Nanobody recognition of ribosomal protein uL18

The starting design was a nanobody (VHH) whose three binding loops lay against a largely helical face of its target, the bacterial large ribosomal subunit protein uL18. All structures and binding effects described here were computed, not measured.

Target: MMKKISKDPKKRRKKRVSGNIFGTKEKPRISPFLSNRFTYIQIIDDVQRKTLTSYSSLKLARSNKHSKGKKVDEAKIVGLELAKQARKLGVTKAIFDRGLYAYKGRVRALAEGLREGGLKI

Starting design: EVQLVESGGGLVQAGGSLRLSCAASGFIFEYSNMGWYRQAPGKQRVVVASIDFAGDTKYPDSVKGRFTISRDNAKNTVYLQMNSLKPEDTAVYYCAKIKYSFEGATHWGQGTQVTVSS

Structure prediction before any mutation:
């Protein structure tokens, strides 16, 4: 089996976007993951290879902090809650690593929530 | 549809107090950032208080110590307690839904007049 540079447009796009993204403790990397049912997000320190904190729409549903609504609205709240957690850790700025996701829908809502929650991204 | 309705304005003597209220609807209030702005005659609309969804507040130096913004998420209401009022505080006061603490107002109420006489 031969190791090669991927010709899949999604893999090439992710490589160009995220390959130059490296989070530190002072400016960590924020990585979303969208499953069919749930929206997940983490703050990552790539120097220590460690997740500093995380949140998800699954955690949001279990907390009962919000009436059920559209996935886009939930994604914005997930972003807001993660930004709140980031502030408790002293994190004020971060790199938003959208990976293969287009900047729309839940991904855009996550980013908007992070910004409205006070995080520079 | 976002709606913001201010109340509590009026005429008050210098040194007095007023409490403004803003009833909000059409959005998830508990996850919103809110602010109070004012516009004196012939001047630009300026922020006088903000409160974010987590409860953190900010004030410009001109009103710090005299004005207090607060929120009641159960009532979908934001308040502005104004103490030690001065004639310079005379303005139309607006409730706003905002993106950031002192910037990014996206929706406004109709405003309520506050007049401070000497």
């Amino acid at each position: 089996m031969m190791k090669k540079i991927s010709k899949d447009p999604k893999k090439r796009r992710k490589k160009r976007v995220s390959g130059n993204i490296f989070g530190t403790k002072e400016k960590p990397r924020i990585s979303p993951f969208l499953s069919n049912r749930f929206t997940y997000i983490q703050i990552i320190d790539d120097v220590q290879r460690k997740t500093l904190t995380s949140y998800s729409s699954l955690k949001l549903a279990r907390s009962n902090k919000h009436s059920k609504g559209k996935k886009v609205d939930e994604a914005k709240i997930v972003g807001l809650e993660l930004a709140k957690q980031a502030r408790k850790l002293g994190v004020t700025k971060a790199i938003f690593d959208r990976g293969l996701y287009a900047y729309k829908g839940r991904v855009r809502a996550l980013a908007e929530g992070l910004r409205e929650g006070g995080l520079k991204i | 549809e976002v709606q913001l309705v201010e109340s509590g304005g009026g005429l008050v003597q210098a040194g007095g107090s007023l409490r403004l209220s803003c009833a909000a609807s059409g959005f998830i209030f508990e996850y919103s950032n809110m602010g109070w702005y004012r516009q004196a005659p012939g001047k630009q609309r300026v922020v006088v208080a903000s409160i974010d969804f987590a409860g953190d507040t900010k004030y410009p130096d001109s009103v710090k110590g005299r004005f207090t913004i607060s929120r009641d998420n159960a009532k979908n209401t934001v308040y502005l307690q104004m103490n030690s009022l001065k004639p310079e505080d005379t303005a139309v006061y607006y409730c706003a839904k905002i993106k950031y603490s002192f910037e990014g107002a996206t929706h406004w109420g109709q405003g309520t007049q506050v007049t401070v006489s000497s």

With each chain numbered sequentially, binder CDR1 placed I28 against target H66 and Y31 across target I77, L80 and E81, while binder N33 hydrogen-bonded to the backbone of target E116. In CDR2, F53 and A54 rested on target K84, and D52 and D56 formed salt bridges with target R87. In CDR3, Y100 lay against target R115 and E116, and K97 sat near the similarly charged target K76. This design was the first lead.

1. The first mutant combined I28L and G104L. Binder I28 had touched target H66, while G104 in CDR3 had no steady partner. The pair left the predicted hold on the target far looser than at the start. No reliable pose emerged, and the two effects could not be separated.

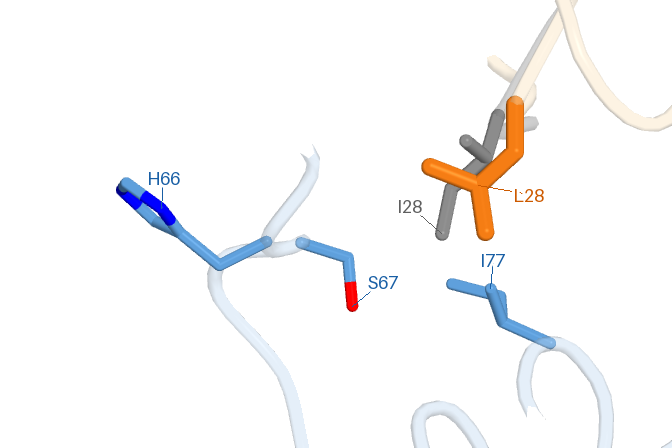
I28L beside target H66, S67 and I77, with the old side chain gray, the new one orange and target residues blue. Dashes in these pictures mark polar contacts in a single prediction; some don't hold up in repeat predictions, and the text doesn't count them.

2. N33Y, A54Q and Y100E altered all three loops, at residues that had met the target's E116 backbone, K84, and R115 and E116, respectively. With these replacements, the modelled binder held the target much less firmly. Its placement became uncertain, perhaps through crowding at positions 33 and 54 or loss of the ring at 100.

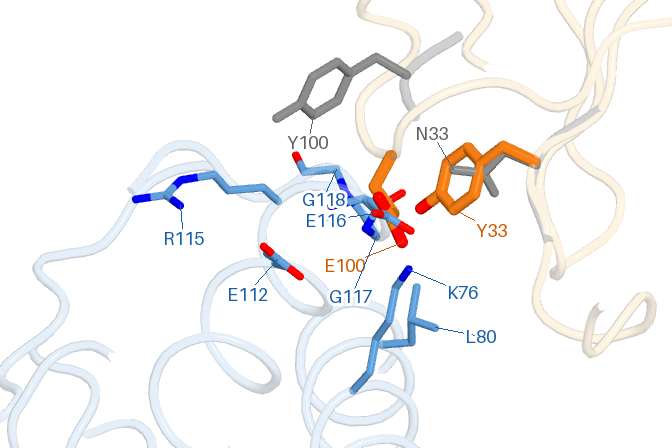
Y100E and N33Y, overlaid on the lead's pose, near target R115, E116 and G117.

3. I28L alone moved the branch of the side chain that had touched target H66. It was likely a wash, and was not kept. The leucine leaned on target I77 instead, apparently an even trade, and binder K97 no longer neighboured target K76. This cast suspicion on G104L in the first mutant.

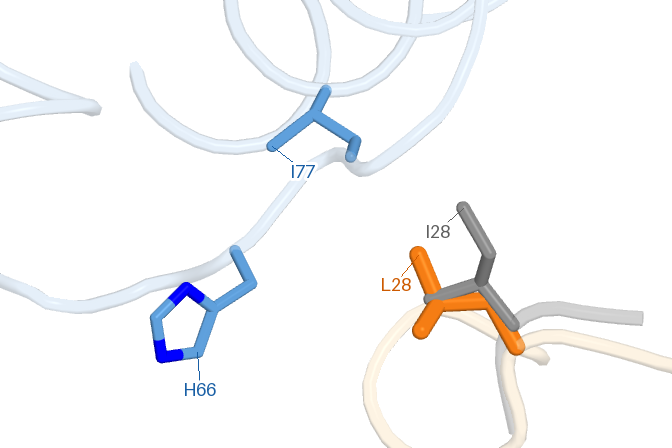
I28L beside target H66 and I77.

4. N33R put a long, charged side chain where a short amide had bonded to the backbone of target E116. Should the binder carry it, affinity was predicted to fall steeply. No dependable pose remained, suggesting that arginine did not fit so close to the target's main chain.

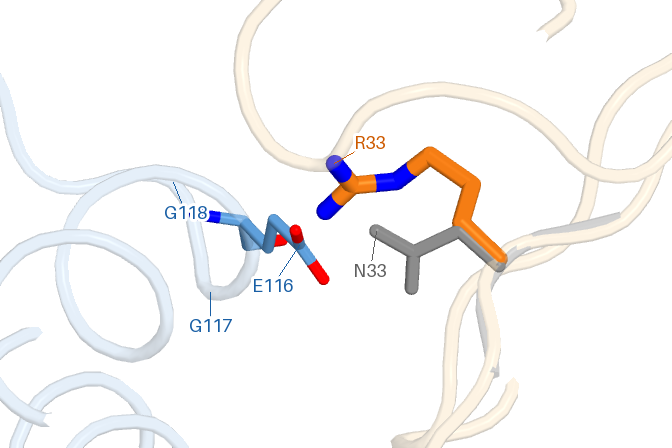
N33R, overlaid on the lead's pose, near target E116, G117 and G118.

5. I28L and D56Q changed the binder's partners for target H66 and R87. In the model, the pair appeared to impair binding severely, and the binder found no clear position. Because I28L alone had been neutral, loss of the salt bridge from D56 was the likelier cause.

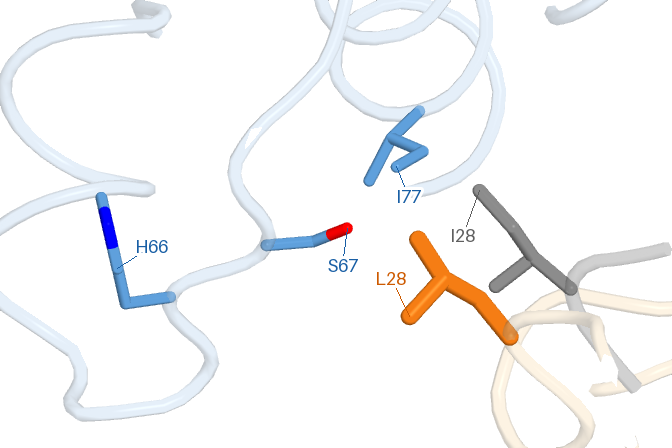
I28L with target H66, S67 and I77.

6. I28Q, E30Q and F53W replaced residues that had, respectively, touched target H66, grazed target K65, and rested on target L80 and K84. They left the computed hold much looser than the current lead's. The pose was unresolved. Tryptophan may have been too bulky against the helix, although its effect was not isolated.

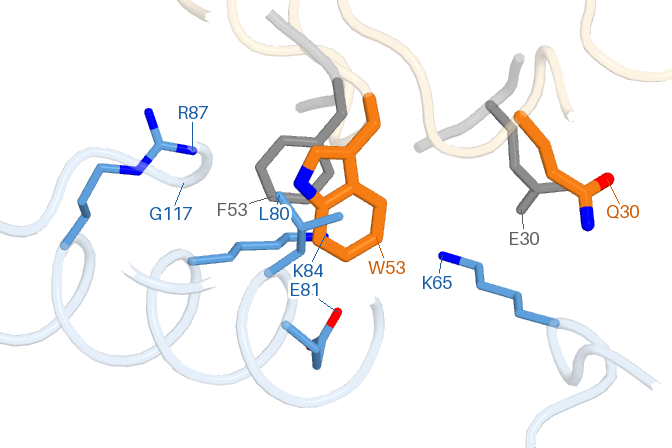
F53W and E30Q near target K65, L80, E81 and K84.

7. S101R lengthened a CDR3 residue that had made no steady contact. With it, the binder was predicted to hold the target more firmly, and this mutant became the current lead. The arginine lay near target R87, and binder Y31 gained contact with target K65. Neighbouring positive charges did not explain the gain, though the added packing may have helped.

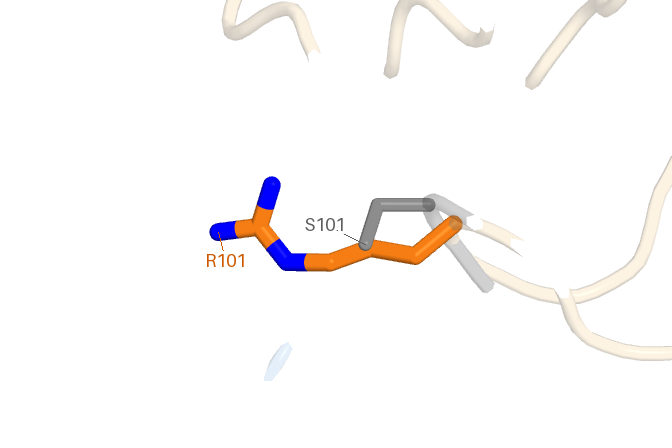
S101R, with no target residue close enough to be drawn.

8. Y31N removed the tyrosine that had spanned target K65, I77, L80 and E81 and hydrogen-bonded to the last. It was likely a major setback. No trustworthy pose was found, presumably because a small amide could not cover the nonpolar patch formed by target I77 and L80.

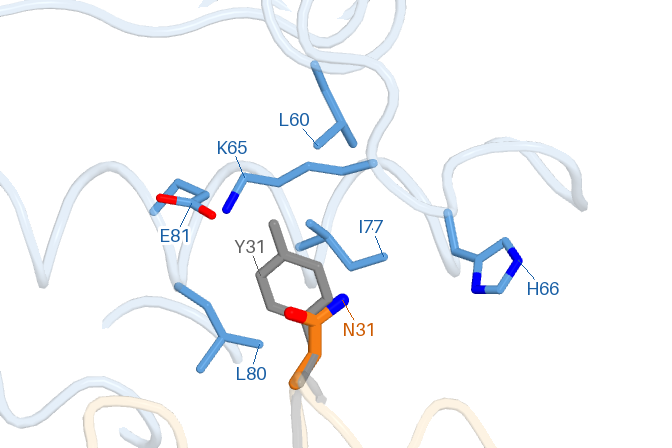
Y31N, overlaid on the lead's pose, near target K65, I77, L80 and E81.

9. R101Q, F102Y and G104V all fell in CDR3, where R101 had neighboured target R87 and the other two had lacked steady partners. In a binder carrying all three, affinity was expected to drop sharply. The pose became uncertain, possibly because the arginine was lost or because the loop needed glycine's flexibility.

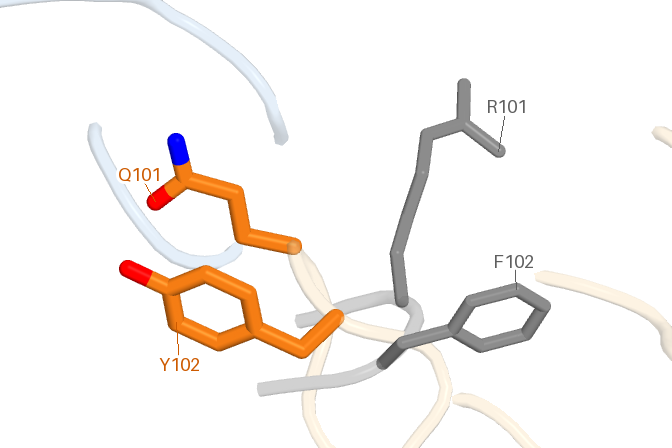
R101Q and F102Y, with no target residue close enough to be drawn.

10. I28L, I98L and F102Y were conservative replacements. In the current lead, I28 only grazed target I77, and the two CDR3 residues had no steady contacts. Modelled together, they appeared to enhance binding, and all were carried forward. Their own contacts were unchanged, but binder K99 now met target E116, and binder R101 lay against target R87 and G117. Binder Y31 and Y100 lost contact with target K65 and G118, respectively. CDR3 may have settled differently, though no single replacement could be credited.

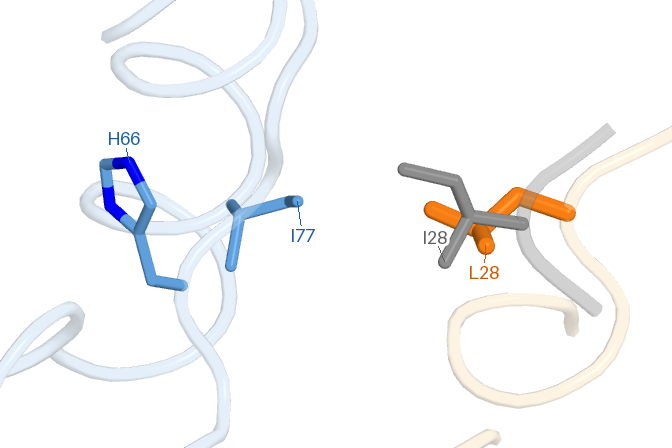
I28L near target H66 and I77.

11. D56P and Y100M replaced an aspartate paired with target R87 and a ring resting on target R115. They left the predicted hold far looser. The proline only brushed target R87, and the methionine met target E116. Binder E30 gained a salt bridge to target K65 but approached the acidic target E81, while binder N33, K99 and R101 each lost a contact. The disturbance seemed to have spread across the interface.

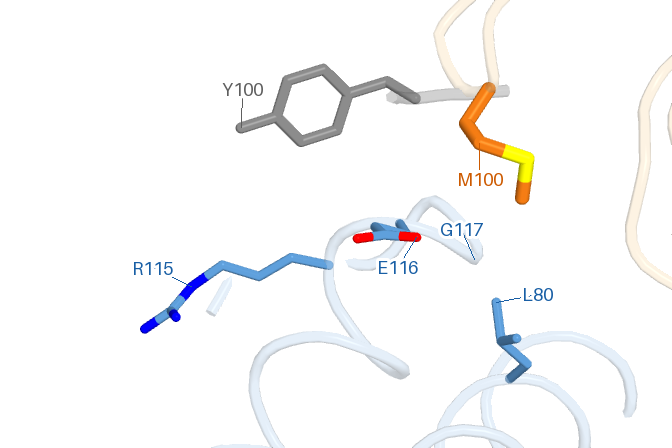
Y100M near target L80, R115, E116 and G117.

12. L28I restored isoleucine where leucine had grazed target I77, and E30R reversed the charge of a CDR1 residue then lacking a steady partner. With both, the modelled binder held the target more firmly and became the current lead. Binder I28 touched target H66 and I77, while binder R30 and Y31 both lay against target K65. Broader packing may have outweighed the repulsion between arginine and lysine.

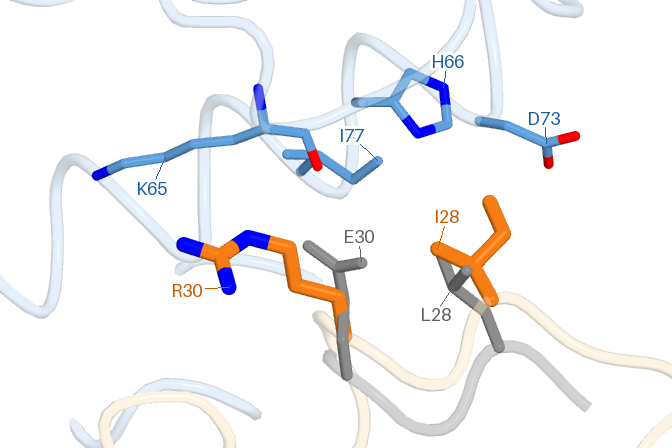
L28I and E30R near target K65, H66, D73 and I77.

13. I28T and Y31V shortened two CDR1 side chains that together had covered target L60, K65, H66, I77, L80 and E81. The pair was likely a large setback. The binder could not be placed reliably, probably because it had lost nonpolar surface and the hydrogen bond to target E81.

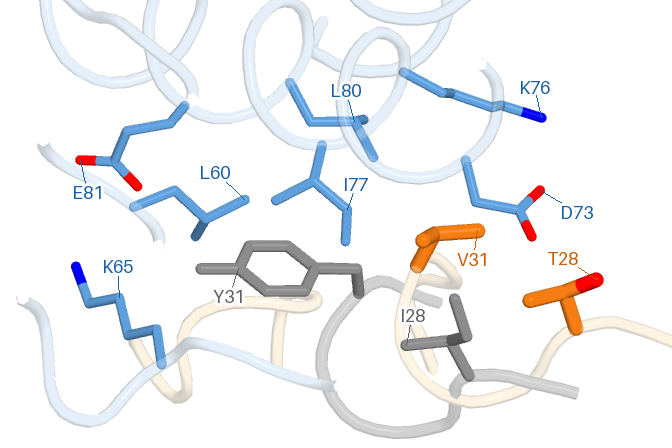
Y31V and I28T near target L60, K65, I77, L80 and E81.

14. Y31N was tried again, now that the tyrosine reached target L60 as well as K65, I77, L80 and E81. Should this lead carry it, affinity was predicted to fall greatly. Again no clear pose formed, suggesting that the intervening gains could not stand in for the tyrosine.

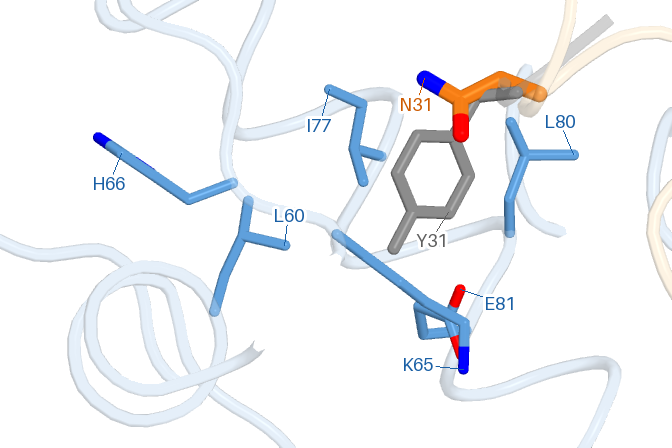
Y31N among target L60, K65, H66, I77, L80 and E81.

15. R101G removed the side chain that had lain along target R87, G117 and G118. In the model, it appeared to impair binding heavily, leaving no settled pose. The arginine's packing was probably worth more than its charge cost, although glycine may also have loosened the loop.

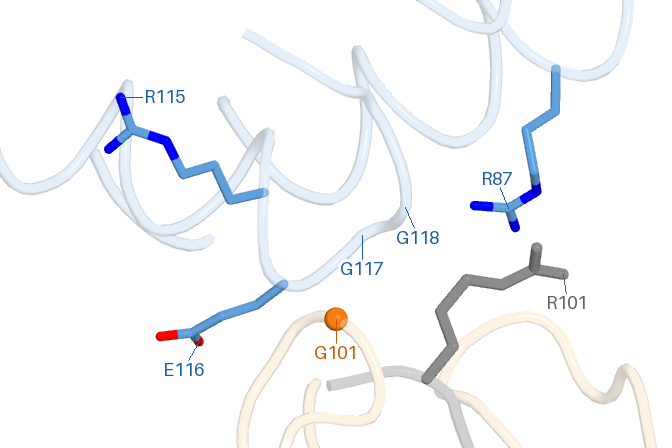
R101G, overlaid on the lead's pose, near target R87, G117 and G118.

16. D52Q exchanged a CDR2 acid, salt-bridged to target R87, for a longer, neutral amide. It left the computed hold much looser, with the pose undefined. The negative charge had probably both secured target R87 and made the nearness of binder R101 tolerable.

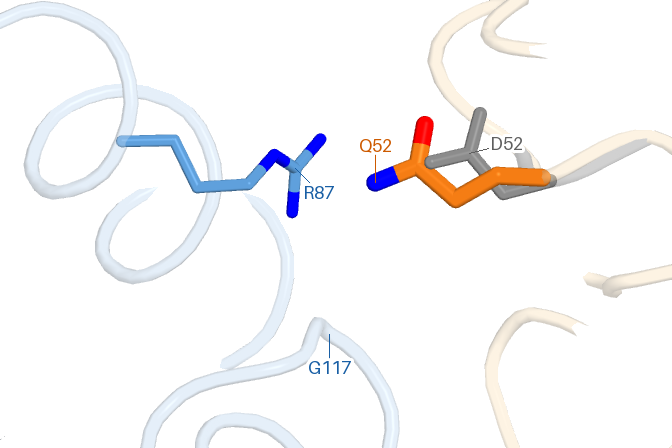
D52Q, overlaid on the lead's pose, near target R87 and G117.

17. I28L, D52L and R101K changed the residue touching target H66 and I77 and two partners of target R87. With them, the binder was predicted to hold the target far less firmly. No reliable pose emerged. Loss of the acid was a plausible cause, as with D52Q, but the lysine may have contributed.

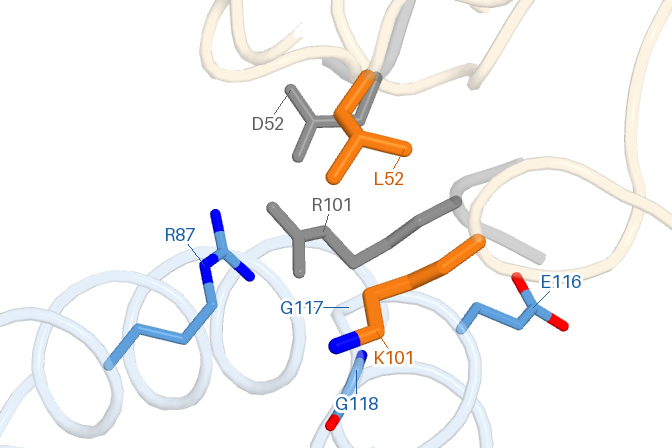
R101K and D52L near target R87, E116, G117 and G118.

The best design was mutant 12, which differed from the start by E30R, I98L, S101R and F102Y. It was predicted to bind far better than the starting design, and its interface was modelled with confidence.

Final design: EVQLVESGGGLVQAGGSLRLSCAASGFIFRYSNMGWYRQAPGKQRVVVASIDFAGDTKYPDSVKGRFTISRDNAKNTVYLQMNSLKPEDTAVYYCAKLKYRYEGATHWGQGTQVTVSS

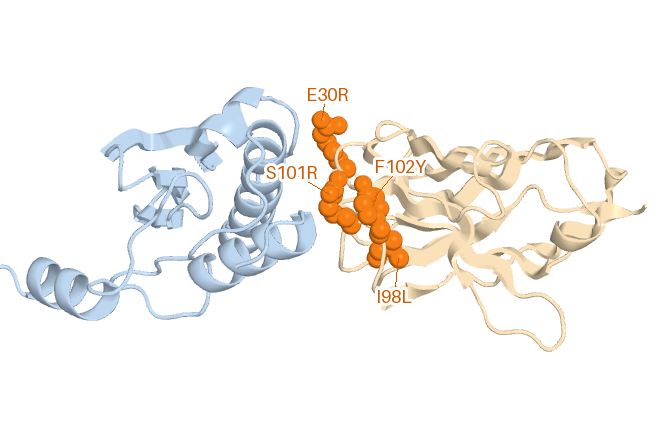
The whole final complex, with the target pale blue, the binder pale orange and side chains that differ from the start as orange spheres.

The predictions favored a binder that engaged three parts of this target. The patch around target I77, L80 and E81 suited a tyrosine at binder position 31, which supplied both a broad ring and a hydrogen bond. Target R87 suited aspartates at binder positions 52 and 56. The target stretch from R115 to G118 suited a compact hydrogen-bonding asparagine at binder position 33 and a long arginine at 101, with binder K99 and Y100 alongside.

Binder position 28 accepted isoleucine or leucine. Support for binder R30, L98 and Y102, and for retaining F53, A54, D56, Y100 and G104, came only from combined replacements. The predictions argued against shrinking binder residues 31 or 101, enlarging 33, or neutralizing either CDR2 aspartate, but allowed like charges to sit together where the side chains also packed.